A helical histidine stood out in the site on the target, a DUF2188 domain-containing protein from Microlunatus endophyticus: both CDR-H1 and CDR-H3 of the starting antibody Fv converged on it. Nothing here was measured; every structure and outcome was computed.

Target: MIRVSLAPNHDGWEVQVPGLPSARASTAQQAMKLALARHIERVGHTAAQEARVFVTFEIEPDQIDDVIAGVVA

Starting Fv: VH: EVQLVESGGGLVQPGGSLRLSCAASGFTFRNFSIHWVRQAPGKGLEWVAATYPIIGFETYADSVKGRFTISADTSKNTAYLQMNSLRAEDTAVYYCARGSDSPGVPFDYWGQGTLVTVSS VL: DIQMTQSPSSLSASVGDRVTITCRASQSINNYLAWYQQKPGKAPKLLIYSASTLQSGVPSRFSGSRSGTDFTLTISSLQPEDFATYYCQQNYGTYTFGQGTKVEIK

Predicted structure:
Amino acid sequence: MIRVSLAPNHDGWEVQVPGLPSARASTAQQAMKLALARHIERVGHTAAQEARVFVTFEIEPDQIDDVIAGVVA
Amino acid sequence: EVQLVESGGGLVQPGGSLRLSCAASGFTFRNFSIHWVRQAPGKGLEWVAATYPIIGFETYADSVKGRFTISADTSKNTAYLQMNSLRAEDTAVYYCARGSDSPGVPFDYWGQGTLVTVSS
Amino acid sequence: DIQMTQSPSSLSASVGDRVTITCRASQSINNYLAWYQQKPGKAPKLLIYSASTLQSGVPSRFSGSRSGTDFTLTISSLQPEDFATYYCQQNYGTYTFGQGTKVEIK
């Protein structure tokens, strides 16, 4: 399961793809794209376009207002 | 057959700019990642940047972030590397390479390379 | 970042010799390691991926192996066309190449 979560101190988003090292992206949109890019590299371009991929954004309750307000883009 | 052809290399002064092109053929361009890898004279290989056209994603090596921009024009099956604020250490042969369609396989096809010389 | 330390920097060998080149990763990279061959004035050519899988069209005298973070490229019987520089590359997190090993035919 691909997981995306806020990095400490609002320093962007942590992206975790199974079997690969975690990586950081500065915005939620870039985190999604980074997750998809790593997925494509792991499974190959054809397989990535022919099967469903699940990406979970993990946002803690005390982070919701900050995400909505744009403190973390 | 898969082909990648680089162009746009040349001589440029430090601080200058240059745009490289990678013309692709023989595959569905928008579905594959395109990478730039450079090799300084007499030195080894260094990955520079990647574009994933189908998802609109670009990523860069730390050594070029903020100075280089990779892009793709899917209507022309061409990737580009815009190089700004060039430095002597950017002198290299620049190759474009295709990310493989096989799981875990990195760069399966490479172009011939184009030489960029940054010199006073 | 993941550093790839390749050795030796160069070697000389005779046709028919067994040649071994090693590459060490600074951290675990699982089997996400490739080997490339590069001849002077040419682009690199993929030989091996996933540590030990031969790319299509590559002669069976080439093989790759892994022991932890140590990776080995072996040419079982060196041929005149194997004169080249060889690079390892991790594709576990981004892409990092070893420094290269130049193989010269005696």

Binder residues carry the prefix H: (heavy) or L: (light), target residues carry none, and numbering is sequential along each chain. The histidine, H45, lay against H:F32 and hydrogen-bonded with H:S100 and H:D101. CDR-H2 covered the helical surface from K33 to E41, H:P103 rested on V43, and light-chain tyrosines met the loop residues L20 and P21. Each round was built on, and compared with, the best design so far, called the baseline.

## Round 1

H:N31Y + H:S100M ranked worse than the starting design. H:N31 had grazed H45 and Q49, and the H:S100 backbone had hydrogen-bonded to H45. Larger side chains may have crowded the histidine, but the variant could not be placed reliably.

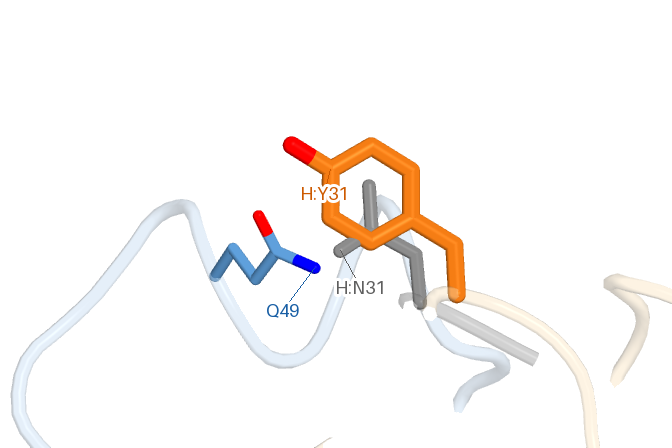
H:N31Y beside Q49, with the old side chain gray, the new one orange and target residues blue. The close-ups each come from a single predicted structure, whose polar contacts are dashed; the text goes by what most predictions agree on, which may be fewer bonds.

## Round 2

H:F57L + L:Y92R was expected to be a far weaker binder. The swaps removed aromatic rings from separate patches: H:F57 had covered K33, L34 and A37, and L:Y92 had covered L20 and P21. No dependable complex emerged to show which loss mattered.

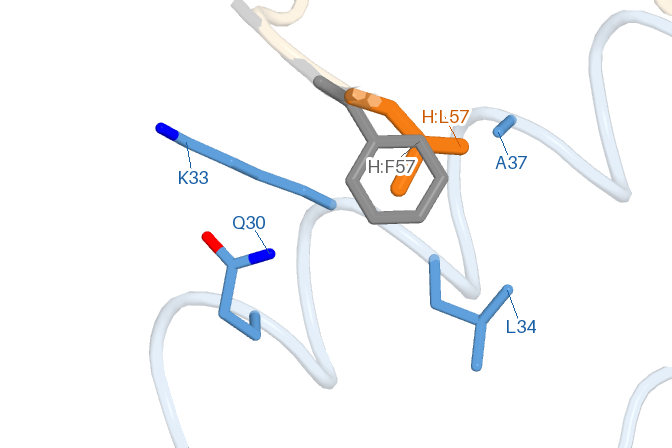
H:F57L, overlaid on the earlier design's pose, with Q30, K33, L34 and A37.

## Round 3

With H:I55Y + L:G93M, the design ranked far worse. H:I55 had sat against L36 and A37, while L:G93 lay at the edge of P21 and R38. The new contacts were uncertain, though either site may have lacked room for more bulk.

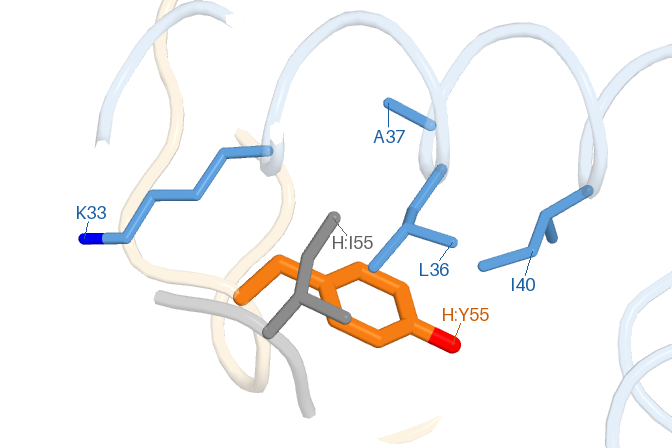
H:I55Y with K33, L36, A37 and I40.

## Round 4

H:S100L + L:G93V ranked far worse. Branched hydrophobic side chains replaced a serine beside H45 and a glycine near P21 and R38. They could have distorted CDR-H3 or CDR-L3, but the modelled arrangement was too doubtful to tell.

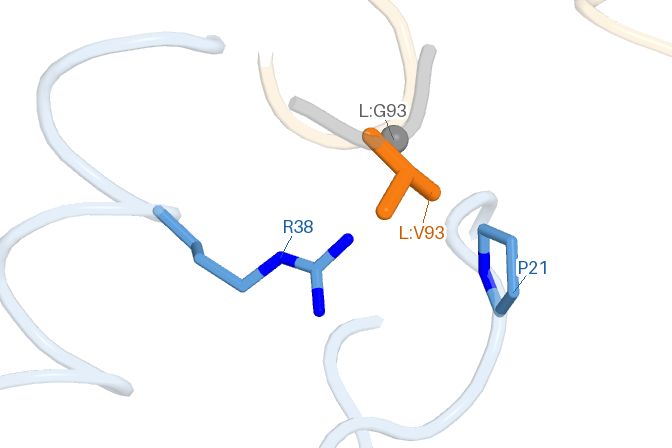
L:G93V near P21 and R38.

## Round 5

H:P103E + L:G93Y was expected to be a weaker binder. A charge replaced the proline on nonpolar V43, and a large ring replaced the light-chain glycine; their positions remained unresolved. Every variant that enlarged L:G93 lost ground, suggesting limited space, although each carried a second swap.

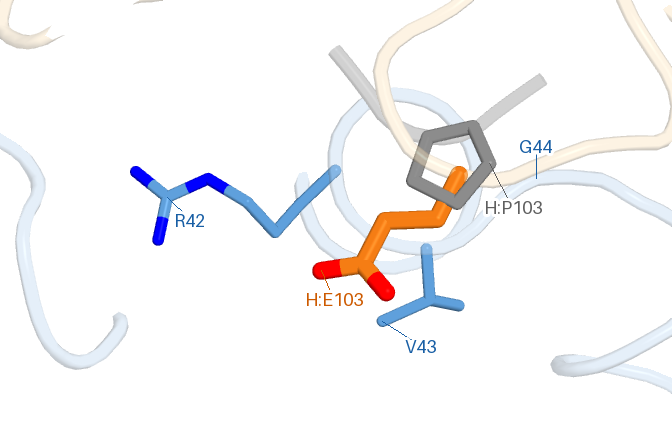
H:P103E beside R42, V43 and G44.

## Round 6

The pair H:S33N + H:P103G ranked far worse. H:S33 had only brushed H45, whereas H:P103 had lain against V43. Glycine would offer less nonpolar surface and loosen CDR-H3, a plausible cost that no reliable model was available to confirm.

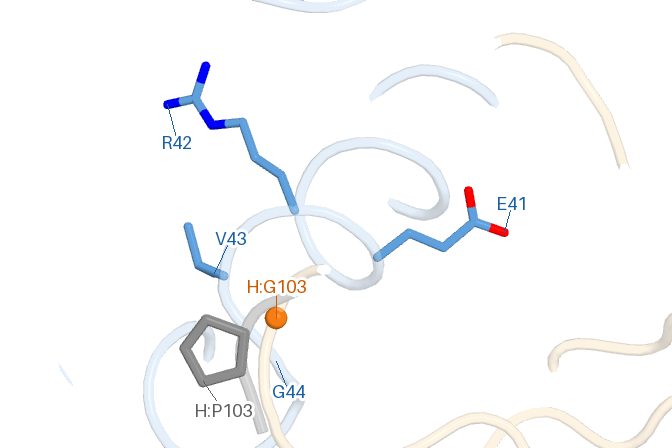
H:P103G with E41, R42, V43 and G44.

## Round 7

H:F32Y + H:S102G ranked better and became the baseline. Tyrosine preserved the ring contact with H45, and glycine, like the serine before it, only skimmed G44. Elsewhere, hydrogen bonds formed from H:N31 to Q49 and from H:S33 to H45, while that from L:Y95 to E41 disappeared. CDR-H1 may have settled more favorably around the histidine, but neither swap could be credited alone.

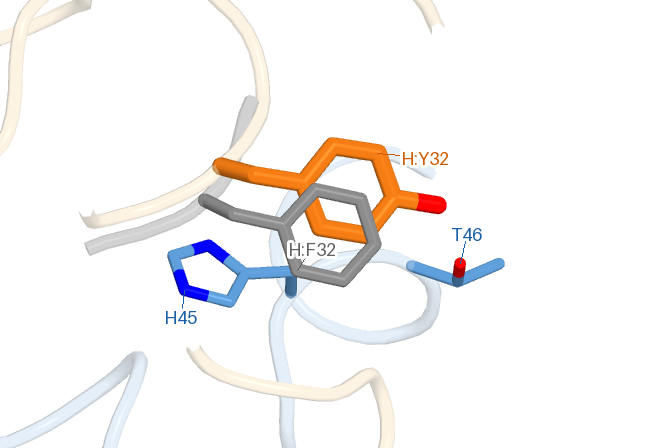
H:F32Y beside H45 and T46.

## Round 8

H:I55V + H:F57L ranked far worse than the new baseline. Valine still reached L36, and leucine still reached K33 and L34, but both positions lost A37. Alanine projects only a methyl group, so shortening both neighbors probably left it poorly covered.

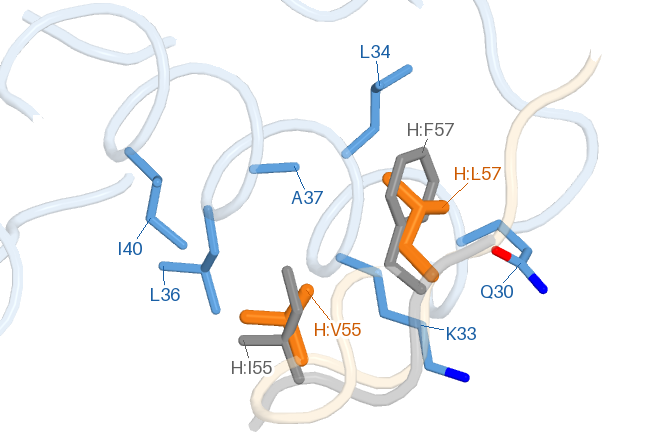
H:I55V + H:F57L with Q30, K33, L34, L36, A37 and I40.

## Round 9

H:Y32F + H:F57L ranked about the same, and the baseline was kept. Phenylalanine held the H45 contact, leucine again lost A37, and a backbone hydrogen bond from L:G93 to R38 disappeared. H:L57 thus seemed tolerable here, perhaps because H:I55 remained to cover A37. The H:Y32 hydroxyl also looked dispensable, unless the swaps offset each other.

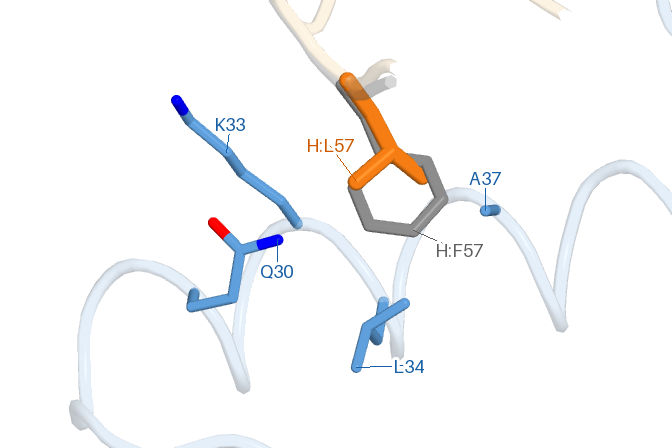
H:F57L with Q30, K33, L34 and A37.

## Round 10

H:G102A + L:Y92L was expected to be a weaker binder. Alanine made only glancing contact with V43 and G44, and leucine retained the tyrosine's partners, L20 and P21. The contacts did not explain the decline; a flat ring may suit P21 better, or CDR-H3 may have benefited from glycine's flexibility.

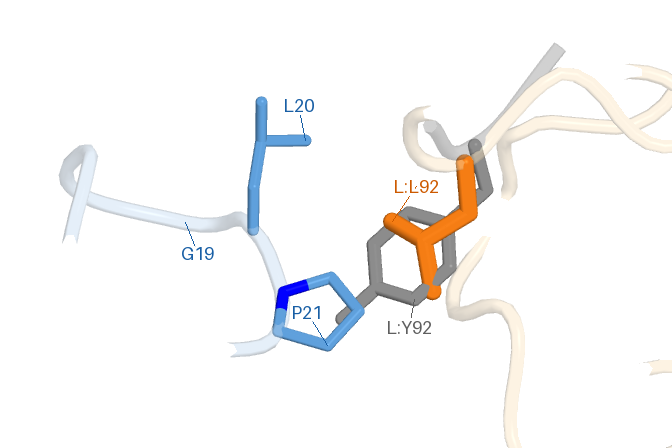
L:Y92L beside G19, L20 and P21.

## Round 11

The design carrying H:Y32H + H:G99E ranked far worse. H:Y32 had leaned on H45, with H:G99 just within reach of it. A smaller, more polar ring and an added carboxylate may have disturbed the histidine's surroundings, although the variant's placement was uncertain.

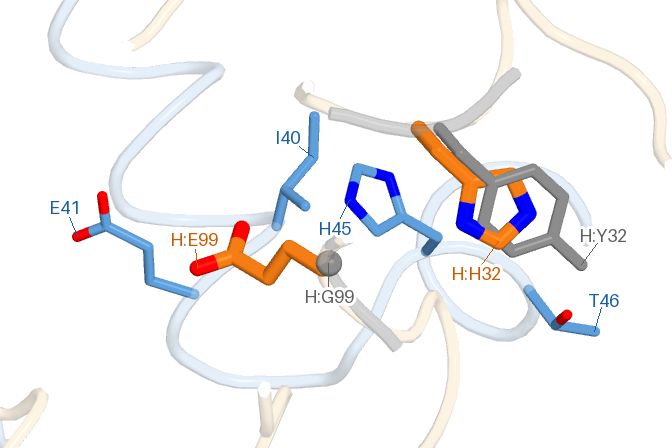
H:Y32H + H:G99E, overlaid on the earlier design's pose, with I40, E41, H45 and T46.

## Round 12

H:G102S + L:Y92N ranked far worse. The restored serine made no lasting target contact, and asparagine kept P21 but lost L20. Hydrogen bonds appeared from H:D101 to the H45 backbone and from L:Y95 to E41, while the backbone bond between H:G104 and E41 was lost. The gains apparently did not compensate, consistent with L20 favoring a broad hydrophobic partner.

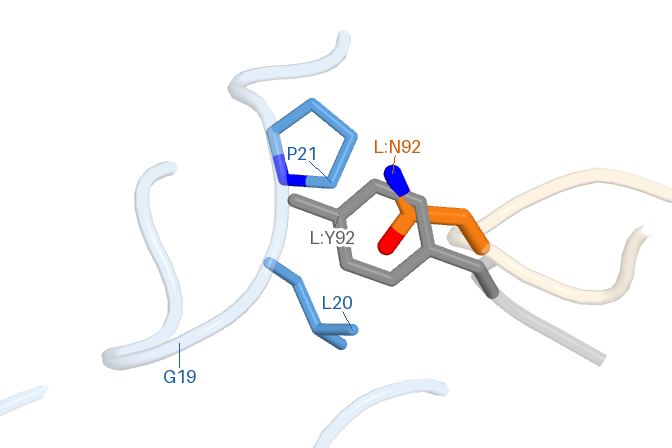
L:Y92N beside G19, L20 and P21.

## Round 13

H:Y32E + H:G56D was expected to be a far weaker binder. Aspartate kept the backbone hydrogen bond to K33 and added a salt bridge with it, and H:D101 gained a bond to the H45 backbone. Glutamate, however, scarcely reached H45, and H:N31 lost its bond to Q49. Losing the ring against the histidine probably outweighed the new charge pair.

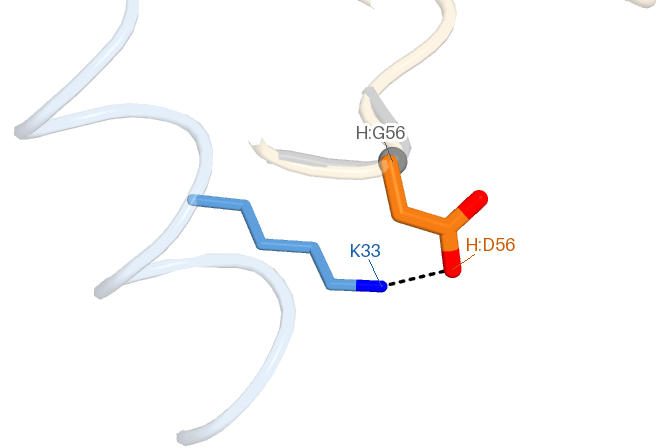
H:G56D next to K33.

## Round 14

With H:N31H + L:Y92H, the design ranked far worse. H:H31 kept a backbone hydrogen bond to H45 but gave up the asparagine's packing and hydrogen bonding with Q49. L:H92 stayed on L20 and P21 and added a bond to the G19 backbone. The loss of Q49, a more polar ring on the hydrophobic loop, or both may have been responsible.

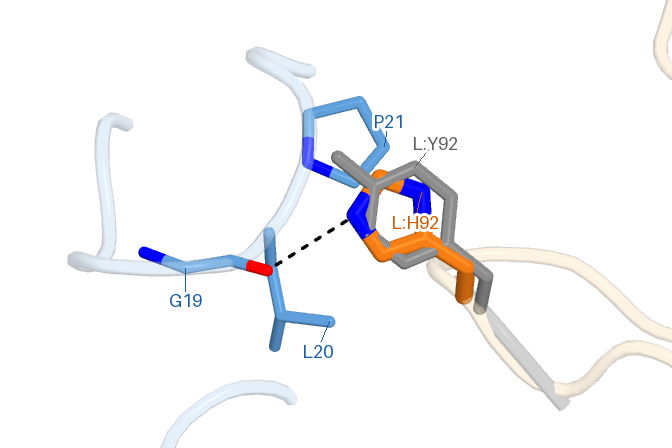
L:Y92H beside G19, L20 and P21.

## Round 15

H:G56D + H:D101F ranked far worse. H:D101 had lain against T46 and hydrogen-bonded to it, a bond that a phenyl ring cannot replace. The new complex was too uncertain to interpret, and H:G56D, present in both this round and round 13, may also have carried a cost.

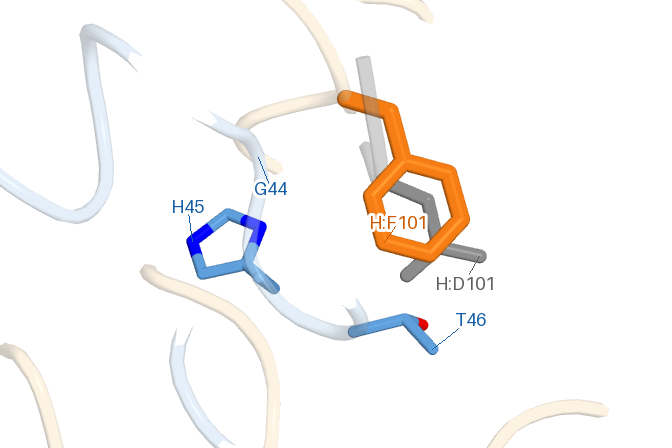
H:D101F with G44, H45 and T46.

## Round 16

H:I55V + H:G104K was expected to be a stronger binder and became the baseline. Valine kept L36 and exchanged A37 for K33, while H:F57 still covered A37. Lysine preserved the glycine's backbone bond with E41 and added packing against L20 and R42, probably through its long hydrocarbon stem, since its charge would not favor arginine.

H:D101 gained hydrogen bonds to the H45 side chain and backbone, H:N31 shifted from Q49 onto H45, and H:S33 lost a backbone bond to H45. The lysine's reach was a plausible source of the gain, but it was never tested alone.

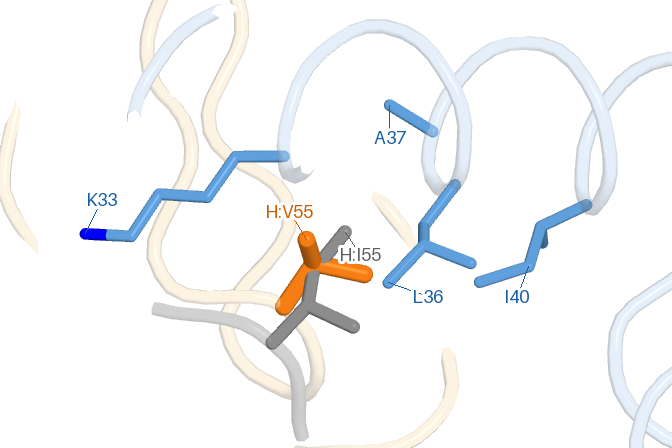
H:I55V with K33, L36, A37 and I40.

## Round 17

H:G102Y + H:P103Y ranked far worse. The glycine had lightly contacted E41, V43 and G44, and the proline had rested on V43. Adjacent tyrosines may have overfilled this part of CDR-H3, though no trustworthy arrangement was obtained.

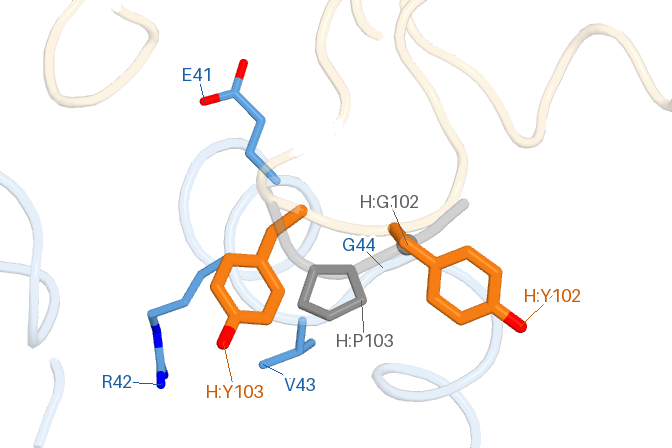
H:G102Y + H:P103Y with E41, R42, V43 and G44.

## The resulting design

The best design came from round 16 and carried H:F32Y + H:I55V + H:S102G + H:G104K, with the light chain unchanged. It ranked far better than the start, and its interface was predicted with moderate confidence.

Final Fv: VH: EVQLVESGGGLVQPGGSLRLSCAASGFTFRNYSIHWVRQAPGKGLEWVAATYPIVGFETYADSVKGRFTISADTSKNTAYLQMNSLRAEDTAVYYCARGSDGPKVPFDYWGQGTLVTVSS VL: DIQMTQSPSSLSASVGDRVTITCRASQSINNYLAWYQQKPGKAPKLLIYSASTLQSGVPSRFSGSRSGTDFTLTISSLQPEDFATYYCQQNYGTYTFGQGTKVEIK

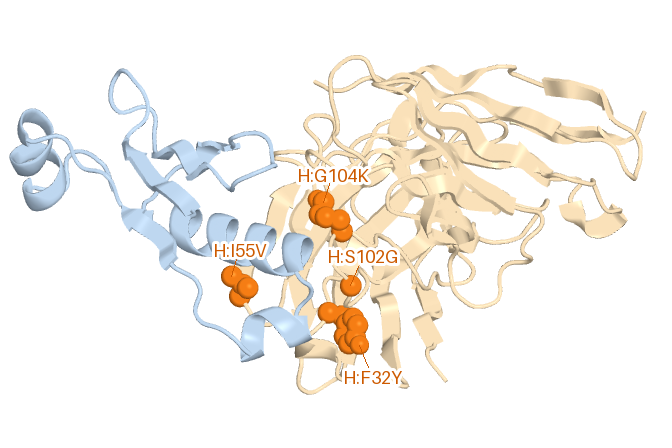
The whole final complex, with the target pale blue, the binder pale orange and side chains that differ from the start as orange spheres.

## What the predictions favored

Around H45, the predictions favored tyrosine or phenylalanine at H:32, asparagine at H:31, and aspartate at H:101 to hydrogen-bond with H45 and T46. Along K33, L34, L36 and A37, they favored hydrophobic side chains at H:55 and H:57, with at least one long enough to reach A37. E41 was held in the final model by hydrogen bonds from H:Y52 and L:Y95, neither of which was varied, and from the H:K104 backbone. The preferred design also placed proline at H:103 against V43, a long side chain at H:104 against L20 and R42, and tyrosines at L:32 on L20 and at L:92 on L20 and P21.

Because swaps always came in pairs, the cautions remained inferences. The predictions disfavored enlarging L:G93, H:G99, H:S100 or H:G102, replacing H:P103 or L:Y92, and shortening H:55 and H:57 together. They also disfavored gaining a salt bridge or hydrogen bond at the expense of aromatic packing on H45 or L20.